The target is a bacterial DUF3850 domain-containing protein.

Target sequence: MSKKHELKTDPAVFQDVYSGEKTWEIRRDDRNFCVDDCLLLLETQHTGQEMQDGKPLVYTGRAVLAHVTYVFSGPAYGLAAGWCIMSIKMVGSRS

Starting binder sequence: LSLNQLENILQALVQKVIRFFRSDASMKEKIKEFKEIDKEIANLLKNSKKAVKKAKKSGDKKLYRDSKKNLADVADLQRFFRKHAFQ

Predicted structure:
Amino acid sequence: MSKKHELKTDPAVFQDVYSGEKTWEIRRDDRNFCVDDCLLLLETQHTGQEMQDGKPLVYTGRAVLAHVTYVFSGPAYGLAAGWCIMSIKMVGSRS
Amino acid sequence: LSLNQLENILQALVQKVIRFFRSDASMKEKIKEFKEIDKEIANLLKNSKKAVKKAKKSGDKKLYRDSKKNLADVADLQRFFRKHAFQ
């Protein structure tokens, strides 16, 4: 069963995915991420930490469309229980 | 169409697909939008196949490789969109 997930993505992390250098995501698995799920990575102006500290949620307008090709769930290898690592494949090219 | 033009169309269509997924439109309107976007992707796929054939005939190995990558990306967008549009 494929799901769509909108994920806030810190600017530096977003750039690494957008460039094609970063082909994975590490996330708390609060959404039951599965192989073949769709990720919509939405760049935010402020990091998650900055927003937790009071900065507003502002989207830059940049987005990456990706799908999950593999999921590894903790606890293992230093990855905590309740967290997962996902391999992702970007859908389409960016310029 | 040049490869650069095809790549630009692909990026525009990726943005249309993103807007489609984020849209709060009614099911009726989303079905209409799906059909329109799917048609545009199909047209891009056709033109991307033609570009691969032209690049192969030209003997330009880099252009051929890059054109095949673009074709694969367009095909992946089509498969992805058709699979996830109404999940």
């Amino acid at each position: 069963m494929s799901k769509k997930h909108e994920l806030k993505t810190d600017p530096a992390v977003f750039q690494d995915v957008y460039s094609g250098e970063k082909t994975w995501e590490i996330r708390r698995d609060d959404r039951n991420f599965c192989v073949d799920d769709c990720l919509l990575l939405l760049e935010t102006q402020h990091t998650g930490q900055e927003m937790q500290d009071g900065k507003p949620l502002v989207y830059t307008g940049r987005a990456v469309l990706a799908h999950v090709t593999y999921v590894f769930s903790g606890p293992a290898y230093g990855l905590a229980a309740g967290w997962c690592i996902m391999s992702i494949k970007m859908v389409g090219s960016r310029s | 169409l040049s490869l650069n033009q095809l790549e630009n169309i692909l990026q525009a269509l990726v943005q249309k697909v993103i807007r489609f997924f984020r849209s709060d439109a009614s099911m009726k309107e989303k079905i209409k939008e799906f059909k329109e976007i799917d048609k545009e992707i199909a047209n891009l796929l056709k033109n991307s196949k033609k570009a691969v054939k032209k690049a192969k005939k030209s003997g330009d190995k880099k252009l051929y490789r890059d054109s095949k990558k673009n074709l694969a990306d367009v095909a992946d967008l089509q498969r992805f969109f058709r699979k996830h549009a109404f999940q």

Every complex described here was a computer model, and every binding outcome was predicted from those models rather than measured.

The first candidate carried Q15Y+D76E and ranked better than the starting design. In helix 1 of the binder, Q15 had only grazed target A63, whereas the larger Y15 lay against target R62 and A63 and hydrogen-bonded to the A63 backbone. In helix 3, E76 kept the salt bridge that D76 had made with target K89. The tyrosine offered the more visible explanation, but neither substitution was tested alone. This candidate became the reference, the design on which further substitutions were made and against which they were judged.

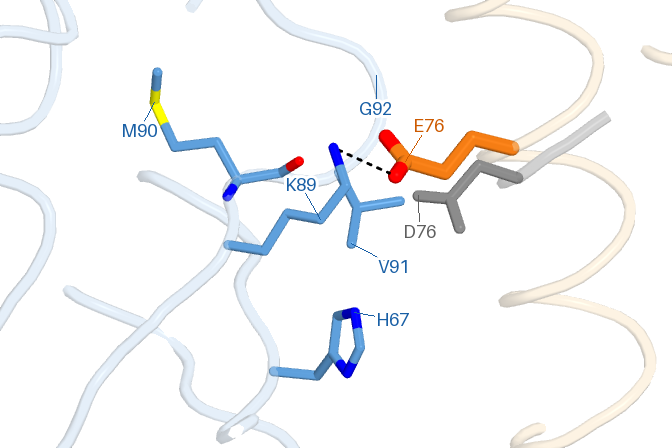
D76E beside target H67, K89 and V91, with the old side chain in gray, the new one in orange and target residues in blue. The close-ups each come from a single predicted structure, whose polar contacts are dashed; some don't hold up in repeat predictions, and the text doesn't count them.

With R22L+F34Y, predicted affinity decreased. R22, in helix 1, had packed against target E6 and L40 and formed a salt bridge with E6. Leucine still touched both and added target L42, but it could not pair with a negative charge. Position 34, in helix 2, made no lasting target contact with either side chain, while binder Y15 lost its packing on target R62 and A63. The missing salt bridge was a plausible cause, though the pair left that open.

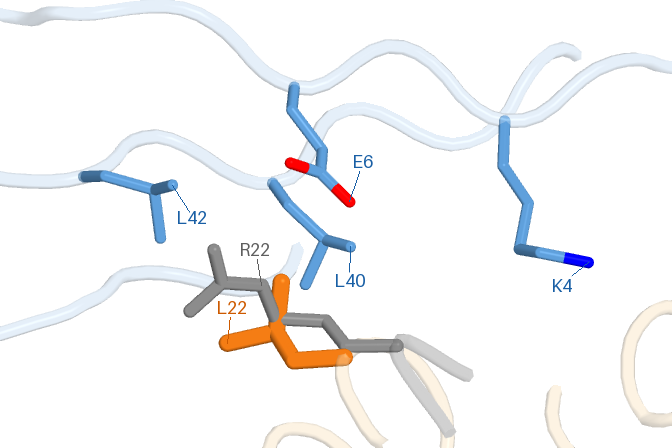
R22L with target K4, E6, L40 and L42.

The I18Y candidate ranked far worse. Binder I18, in helix 1, had rested on a hydrophobic patch formed by target L40, A63 and L65. The variant could not be placed reliably on the target, so its contacts were unknown. A long aromatic side chain with a polar tip may have been a poor match for a site that suited compact isoleucine.

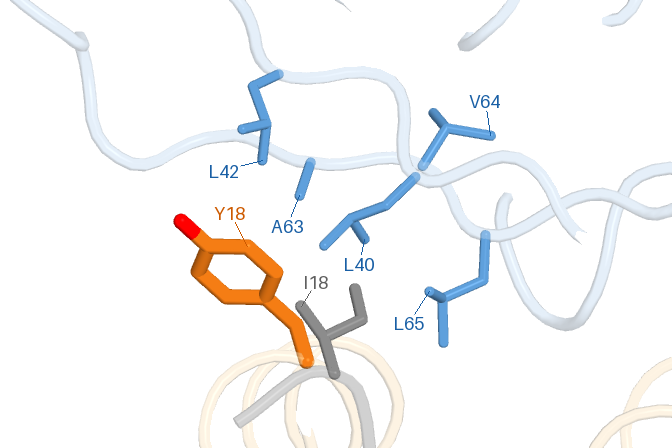
Binder I18Y with target L40, A63 and L65.

D73Y left predicted affinity about the same. D73, in helix 3, lay against target S93 in the reference. The tyrosine ring covered both G92 and S93, and binder E76 gained a hydrogen bond to the backbone of target G92. Covering more of this target loop brought no clear benefit, and the reference kept D73.

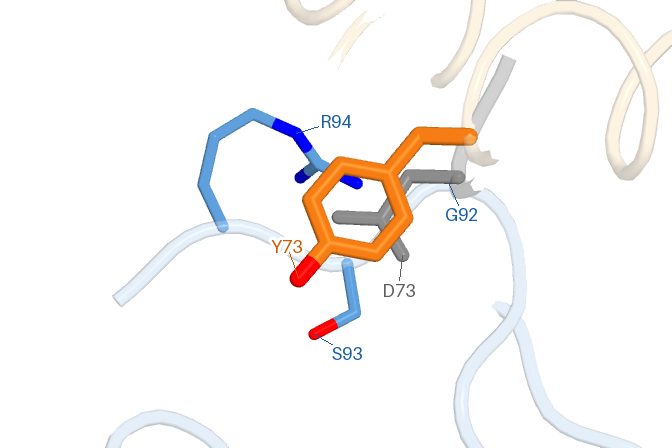
D73Y with target G92, S93 and R94.

The modelled interaction got stronger with D73N. Where the aspartate had simply rested on target S93, the asparagine hydrogen-bonded to its backbone, and binder N8 picked up a hydrogen bond to target R94. An amide can both donate and accept hydrogen bonds, which may have suited the exposed backbone of this loop. N73 was carried into the reference.

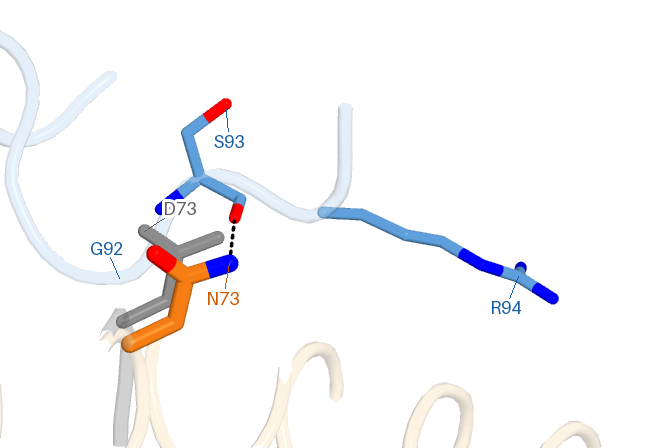
D73N with target G92, S93 and R94.

Y15N+F21I was predicted to bind much worse. Both positions lay in helix 1. N15 kept none of the tyrosine's contacts with target R62 and A63. F21 had spanned target K4, L40 and L65, but the smaller isoleucine reached only K4. Helix 3 also gave up contacts, including those of E76 with target V91 and F80 with target H67. Shrinking both aromatic residues probably left the interface underfilled, although their separate costs were unknown.

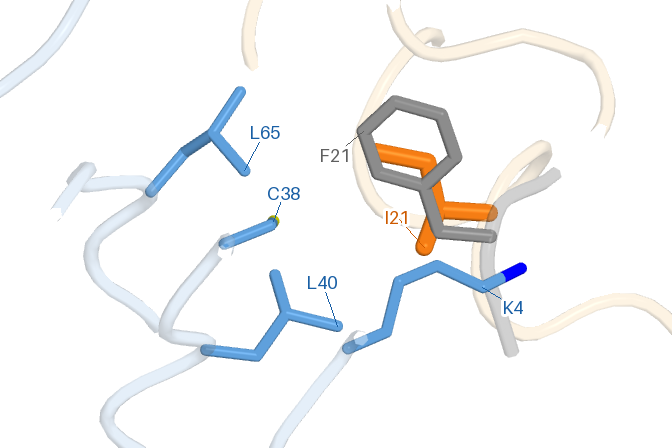
F21I with target K4, C38, L40 and L65.

Predicted affinity fell sharply for L10F+L77R. L10, in helix 1, had packed against target G92, and L77, in helix 3, had brushed target L65 and V91. No trustworthy arrangement of the complex emerged. Phenylalanine may have crowded the target loop, or arginine may have brought a charge too close to hydrophobic side chains. Either substitution could have been responsible.

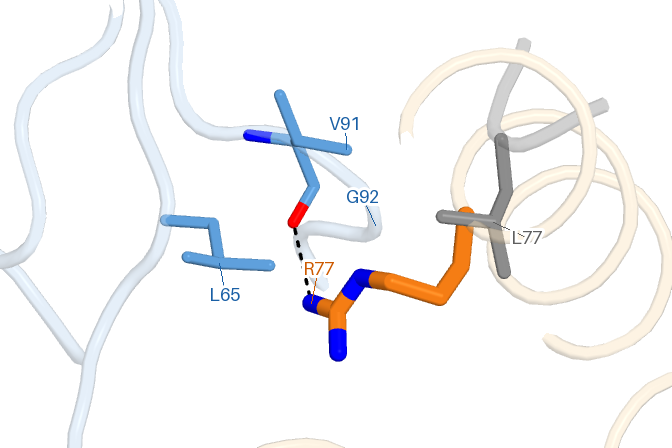
L77R with target L65, V91 and G92.

On its own, R22M ranked far worse than the reference. Methionine packed against target L40 and L42 but lost all contact with target E6, including the salt bridge, and binder F21 came away from target L40. Together with the earlier leucine variant, this suggested that hydrophobic packing at position 22 could not replace the arginine's positive charge.

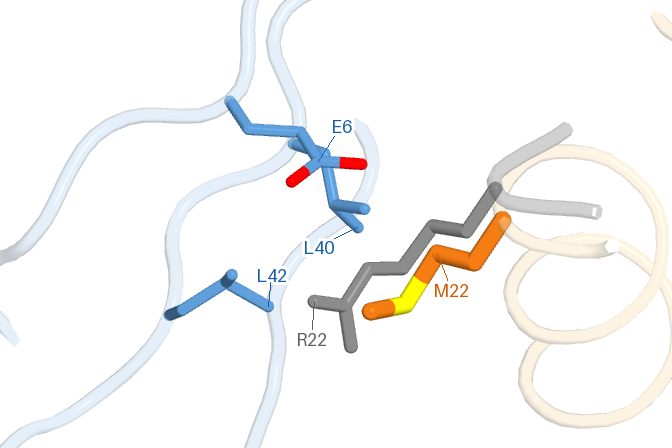
R22M with target E6, L40 and L42.

E76M weakened the modelled interaction. The glutamate had formed a salt bridge with target K89, touched target V91 and hydrogen-bonded to the backbone of target G92. Methionine, of similar length, still lay against K89 and V91 but made neither polar interaction. The carboxylate therefore seemed to matter more than simply filling the space.

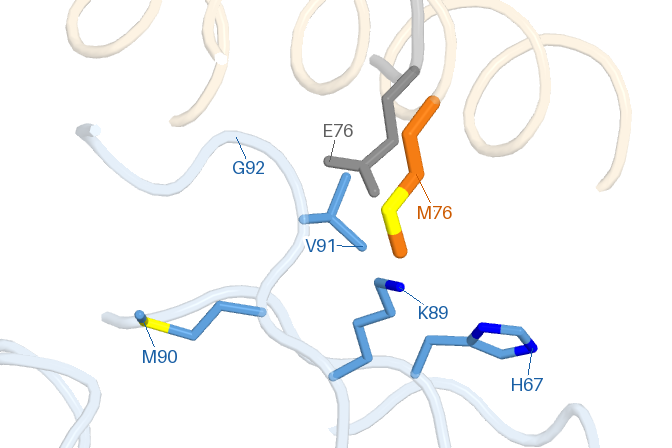
E76M with target K89, V91 and G92.

For I18N, predicted affinity was much lower. The model gave no dependable binding position to compare with that of isoleucine on target L40, A63 and L65. Asparagine is close to isoleucine in size, but these target side chains offer its amide no hydrogen-bonding partners. Both replacements at binder position 18 thus pointed to a need for a compact, nonpolar residue.

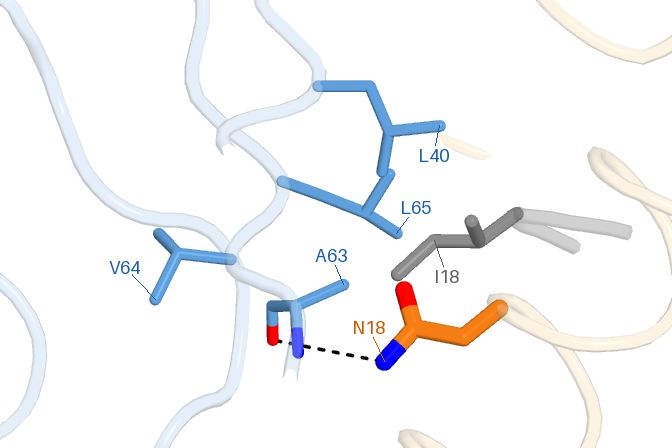
Binder I18N with target L40, A63 and L65.

The candidate with E76D+F80Q ranked about level with the reference. The shorter D76 lost the salt bridge to target K89 and the hydrogen bond to the target G92 backbone, keeping only faint contacts nearby. Further along helix 3, Q80 retained the phenylalanine's contacts with target H67 and V91 but not with C38 and L65. Binder H84 traded packing on target D36 for a hydrogen bond to its backbone. The contacts did not readily explain why these losses cost so little, and the pair was not kept.

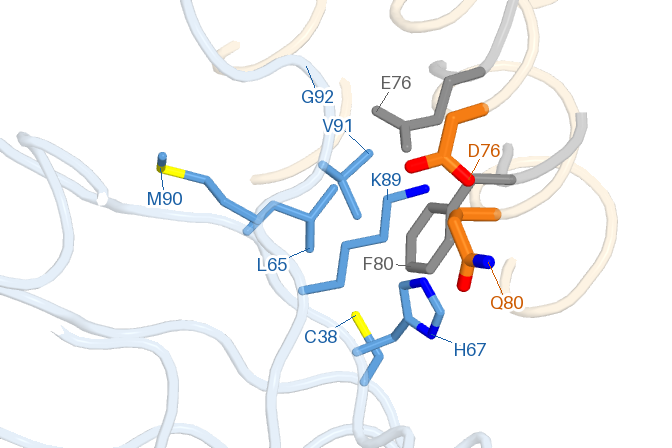
E76D+F80Q with target C38, L65, H67, K89 and V91.

N4R made little difference to predicted affinity. N4, near the start of helix 1, had hydrogen-bonded to target R94, whereas the arginine found no steady partner, perhaps because like charges repel. Binder N8 also lost its hydrogen bond to R94. These bonds at the edge of the interface apparently contributed little, and the reference stayed unchanged.

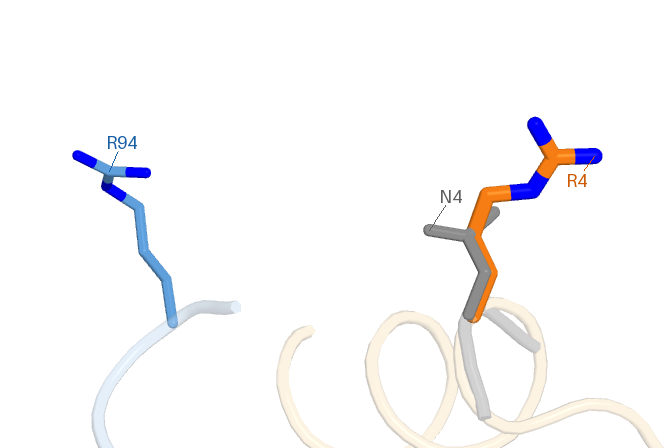
N4R with target R94.

R22Q+E76K ranked far worse. The substitutions removed the charge that had paired binder position 22 with target E6 and reversed the charge facing target K89 at position 76. The modelled complex was too uncertain for new contacts to be read. Loss of both salt bridges, possibly with repulsion between the lysines, would fit the earlier results at these positions, but the damage could not be apportioned.

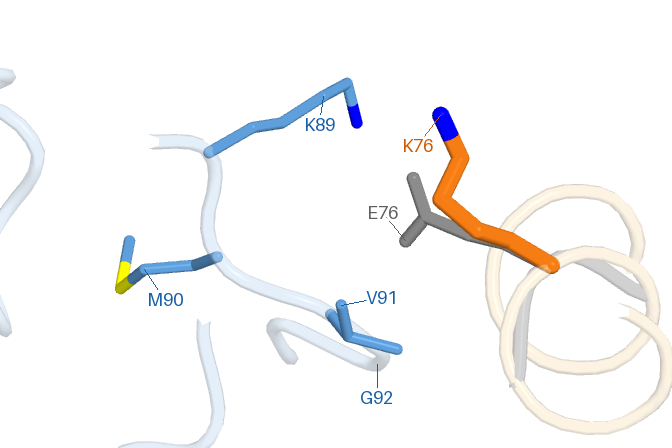
E76K, with the variant laid onto the reference's pose, beside target K89, V91 and G92.

Predicted affinity increased with F80V. The phenylalanine had touched target C38, L65, H67 and V91, while valine touched only V91. Its neighbours on the binder gained, however: E76 hydrogen-bonded to target H67, R79 formed a salt bridge with target D36, and K83 packed against D36, although H84 lost its packing there. Removing the ring may have let helix 3 settle into a better position. Such a reading also fitted the tolerance of glutamine at this site. V80 joined the reference.

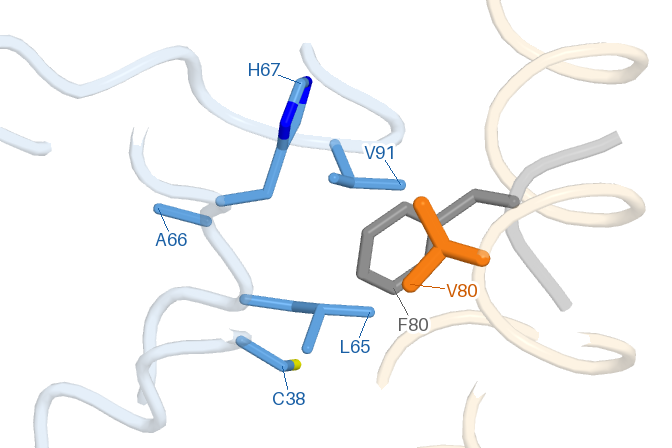
F80V with target C38, L65, H67 and V91.

The L6S+N73E candidate was predicted to bind better. Position 6, in helix 1, had no persistent target contact before or after. N73 had hydrogen-bonded to the backbone of target S93, and the longer glutamate bonded to the backbones of both G92 and S93 and to the S93 side chain, while also packing on G92. Binder E7 gained a hydrogen bond to the backbone of target S95, and binder I18 lost contact with target L40. A firmer hold on the loop was the likeliest explanation, though an indirect effect of S6 remained possible. Both substitutions were carried forward.

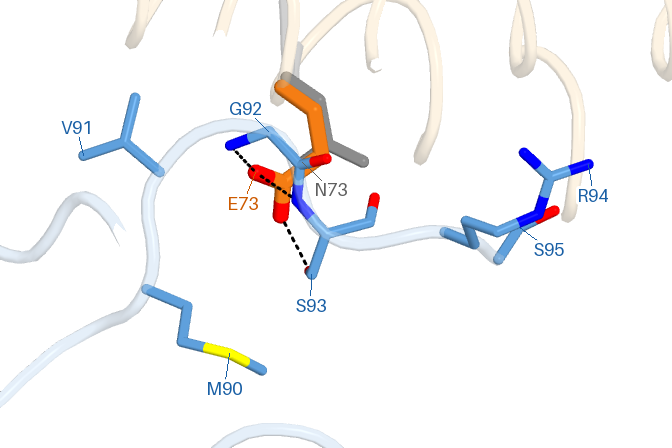
N73E with target G92, S93, R94 and S95.

E76D+L77A strengthened the modelled interaction. In this reference, E76 had hydrogen-bonded to target H67 and touched V91, but no longer paired with K89. D76 kept the hydrogen bond, packed against H67 and restored the K89 salt bridge. A77 only skimmed target V91, where the leucine had packed. In helix 1, V14 now reached target L65 and V91, and I18 regained target L40, although a few other packing contacts lapsed. The smaller residues may have allowed both helices to sit closer. This pair entered the reference, with aspartate making contacts it had lacked in the earlier F80Q candidate.

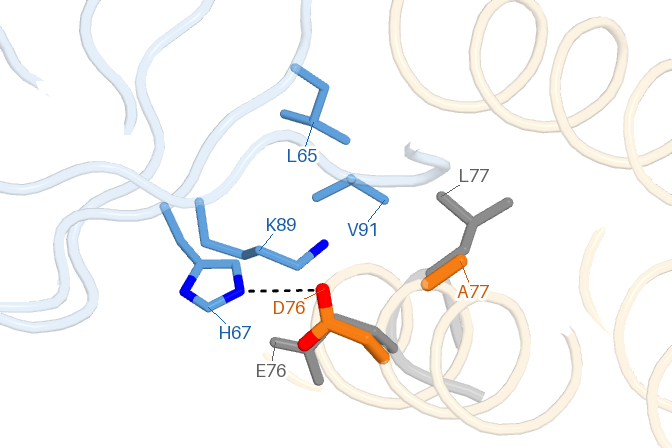
E76D+L77A with target L65, H67, K89 and V91.

With N8A+Y15R, predicted affinity held roughly steady. A8 gave up the hydrogen bond to target R94, and R15 kept neither the tyrosine's packing on target A63 nor its backbone hydrogen bond. The salt bridge from binder D76 to target K89 also disappeared. The contacts did not account for the neutral outcome, which cautioned against treating Y15 as essential. Neither substitution was retained.

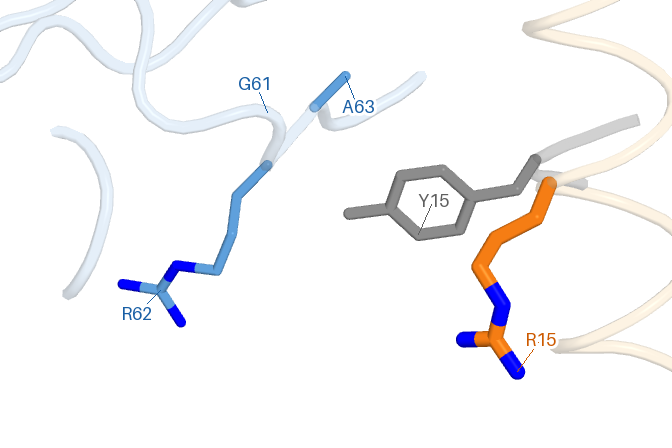
Y15R with target G61, R62 and A63.

H84L+Q87I ranked worse. H84, late in helix 3, had packed against target S2, K4 and C38, hydrogen-bonded through its own backbone to K4, and bonded to the backbone of target D36. Leucine kept only the packing on K4 and C38. In the binder's terminal loop, I87 lay against target S2, K3 and K4 but lacked the glutamine's hydrogen bond to S2. Helix 1 both gained and lost contacts. This polar edge seemed to favor hydrogen bonding over added hydrophobic surface, though the two effects were not separated.

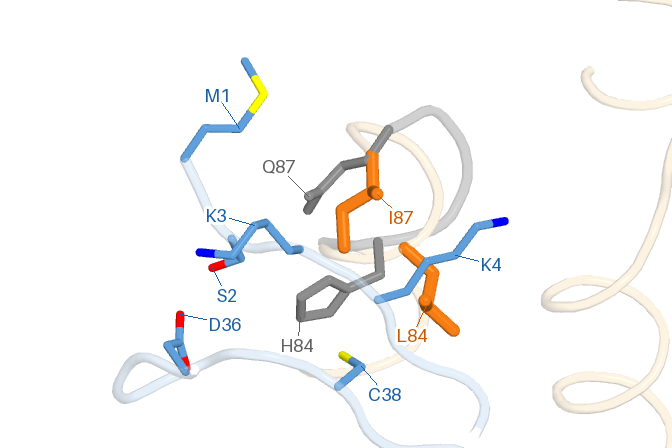
H84L+Q87I with target S2, K3, K4, D36 and C38.

The best design overall was the reference established by E76D+L77A. It ranked far better than the start, and its interface was predicted with confidence. Because position 76 had returned to aspartate, its net substitutions were L6S+Q15Y+D73E+L77A+F80V.

Final binder sequence: LSLNQSENILQALVYKVIRFFRSDASMKEKIKEFKEIDKEIANLLKNSKKAVKKAKKSGDKKLYRDSKKNLAEVADAQRVFRKHAFQ

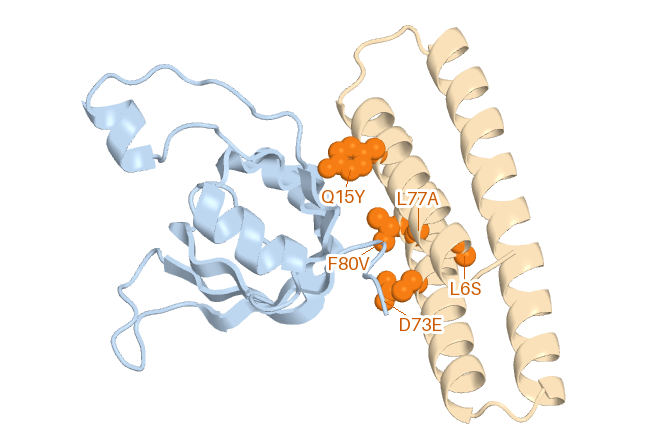
The whole final complex, with the target in pale blue, the binder in pale orange and side chains that differ from the start as orange spheres.

The predictions favored a binder whose helix 1 covered the target's hydrophobic patch at L40, A63 and L65. Compact, nonpolar I18 was central, flanked by V14 and aromatic F21, while Y15 added contacts but appeared replaceable. Around that patch, the models preferred complementary charges: arginine at binder position 22 for target E6, and an acid at position 76 for target K89. Binder R79 and K83 also paired with target D36, though they were never varied. Position 73 did best with a side chain that hydrogen-bonded to the target's G92–S93 backbone, and the best design had glutamate there, which also paired with target K89. Small residues at binder positions 77 and 80 and polar ones at 84 and 87 completed the favored pattern.

The clearest things to avoid were a bulky or polar residue at binder position 18 and loss of the charge at 22 or 76. Paired substitutions also argued, less directly, against shrinking both 15 and 21, combining bulk at 10 with a positive charge at 77, or making both 84 and 87 hydrophobic.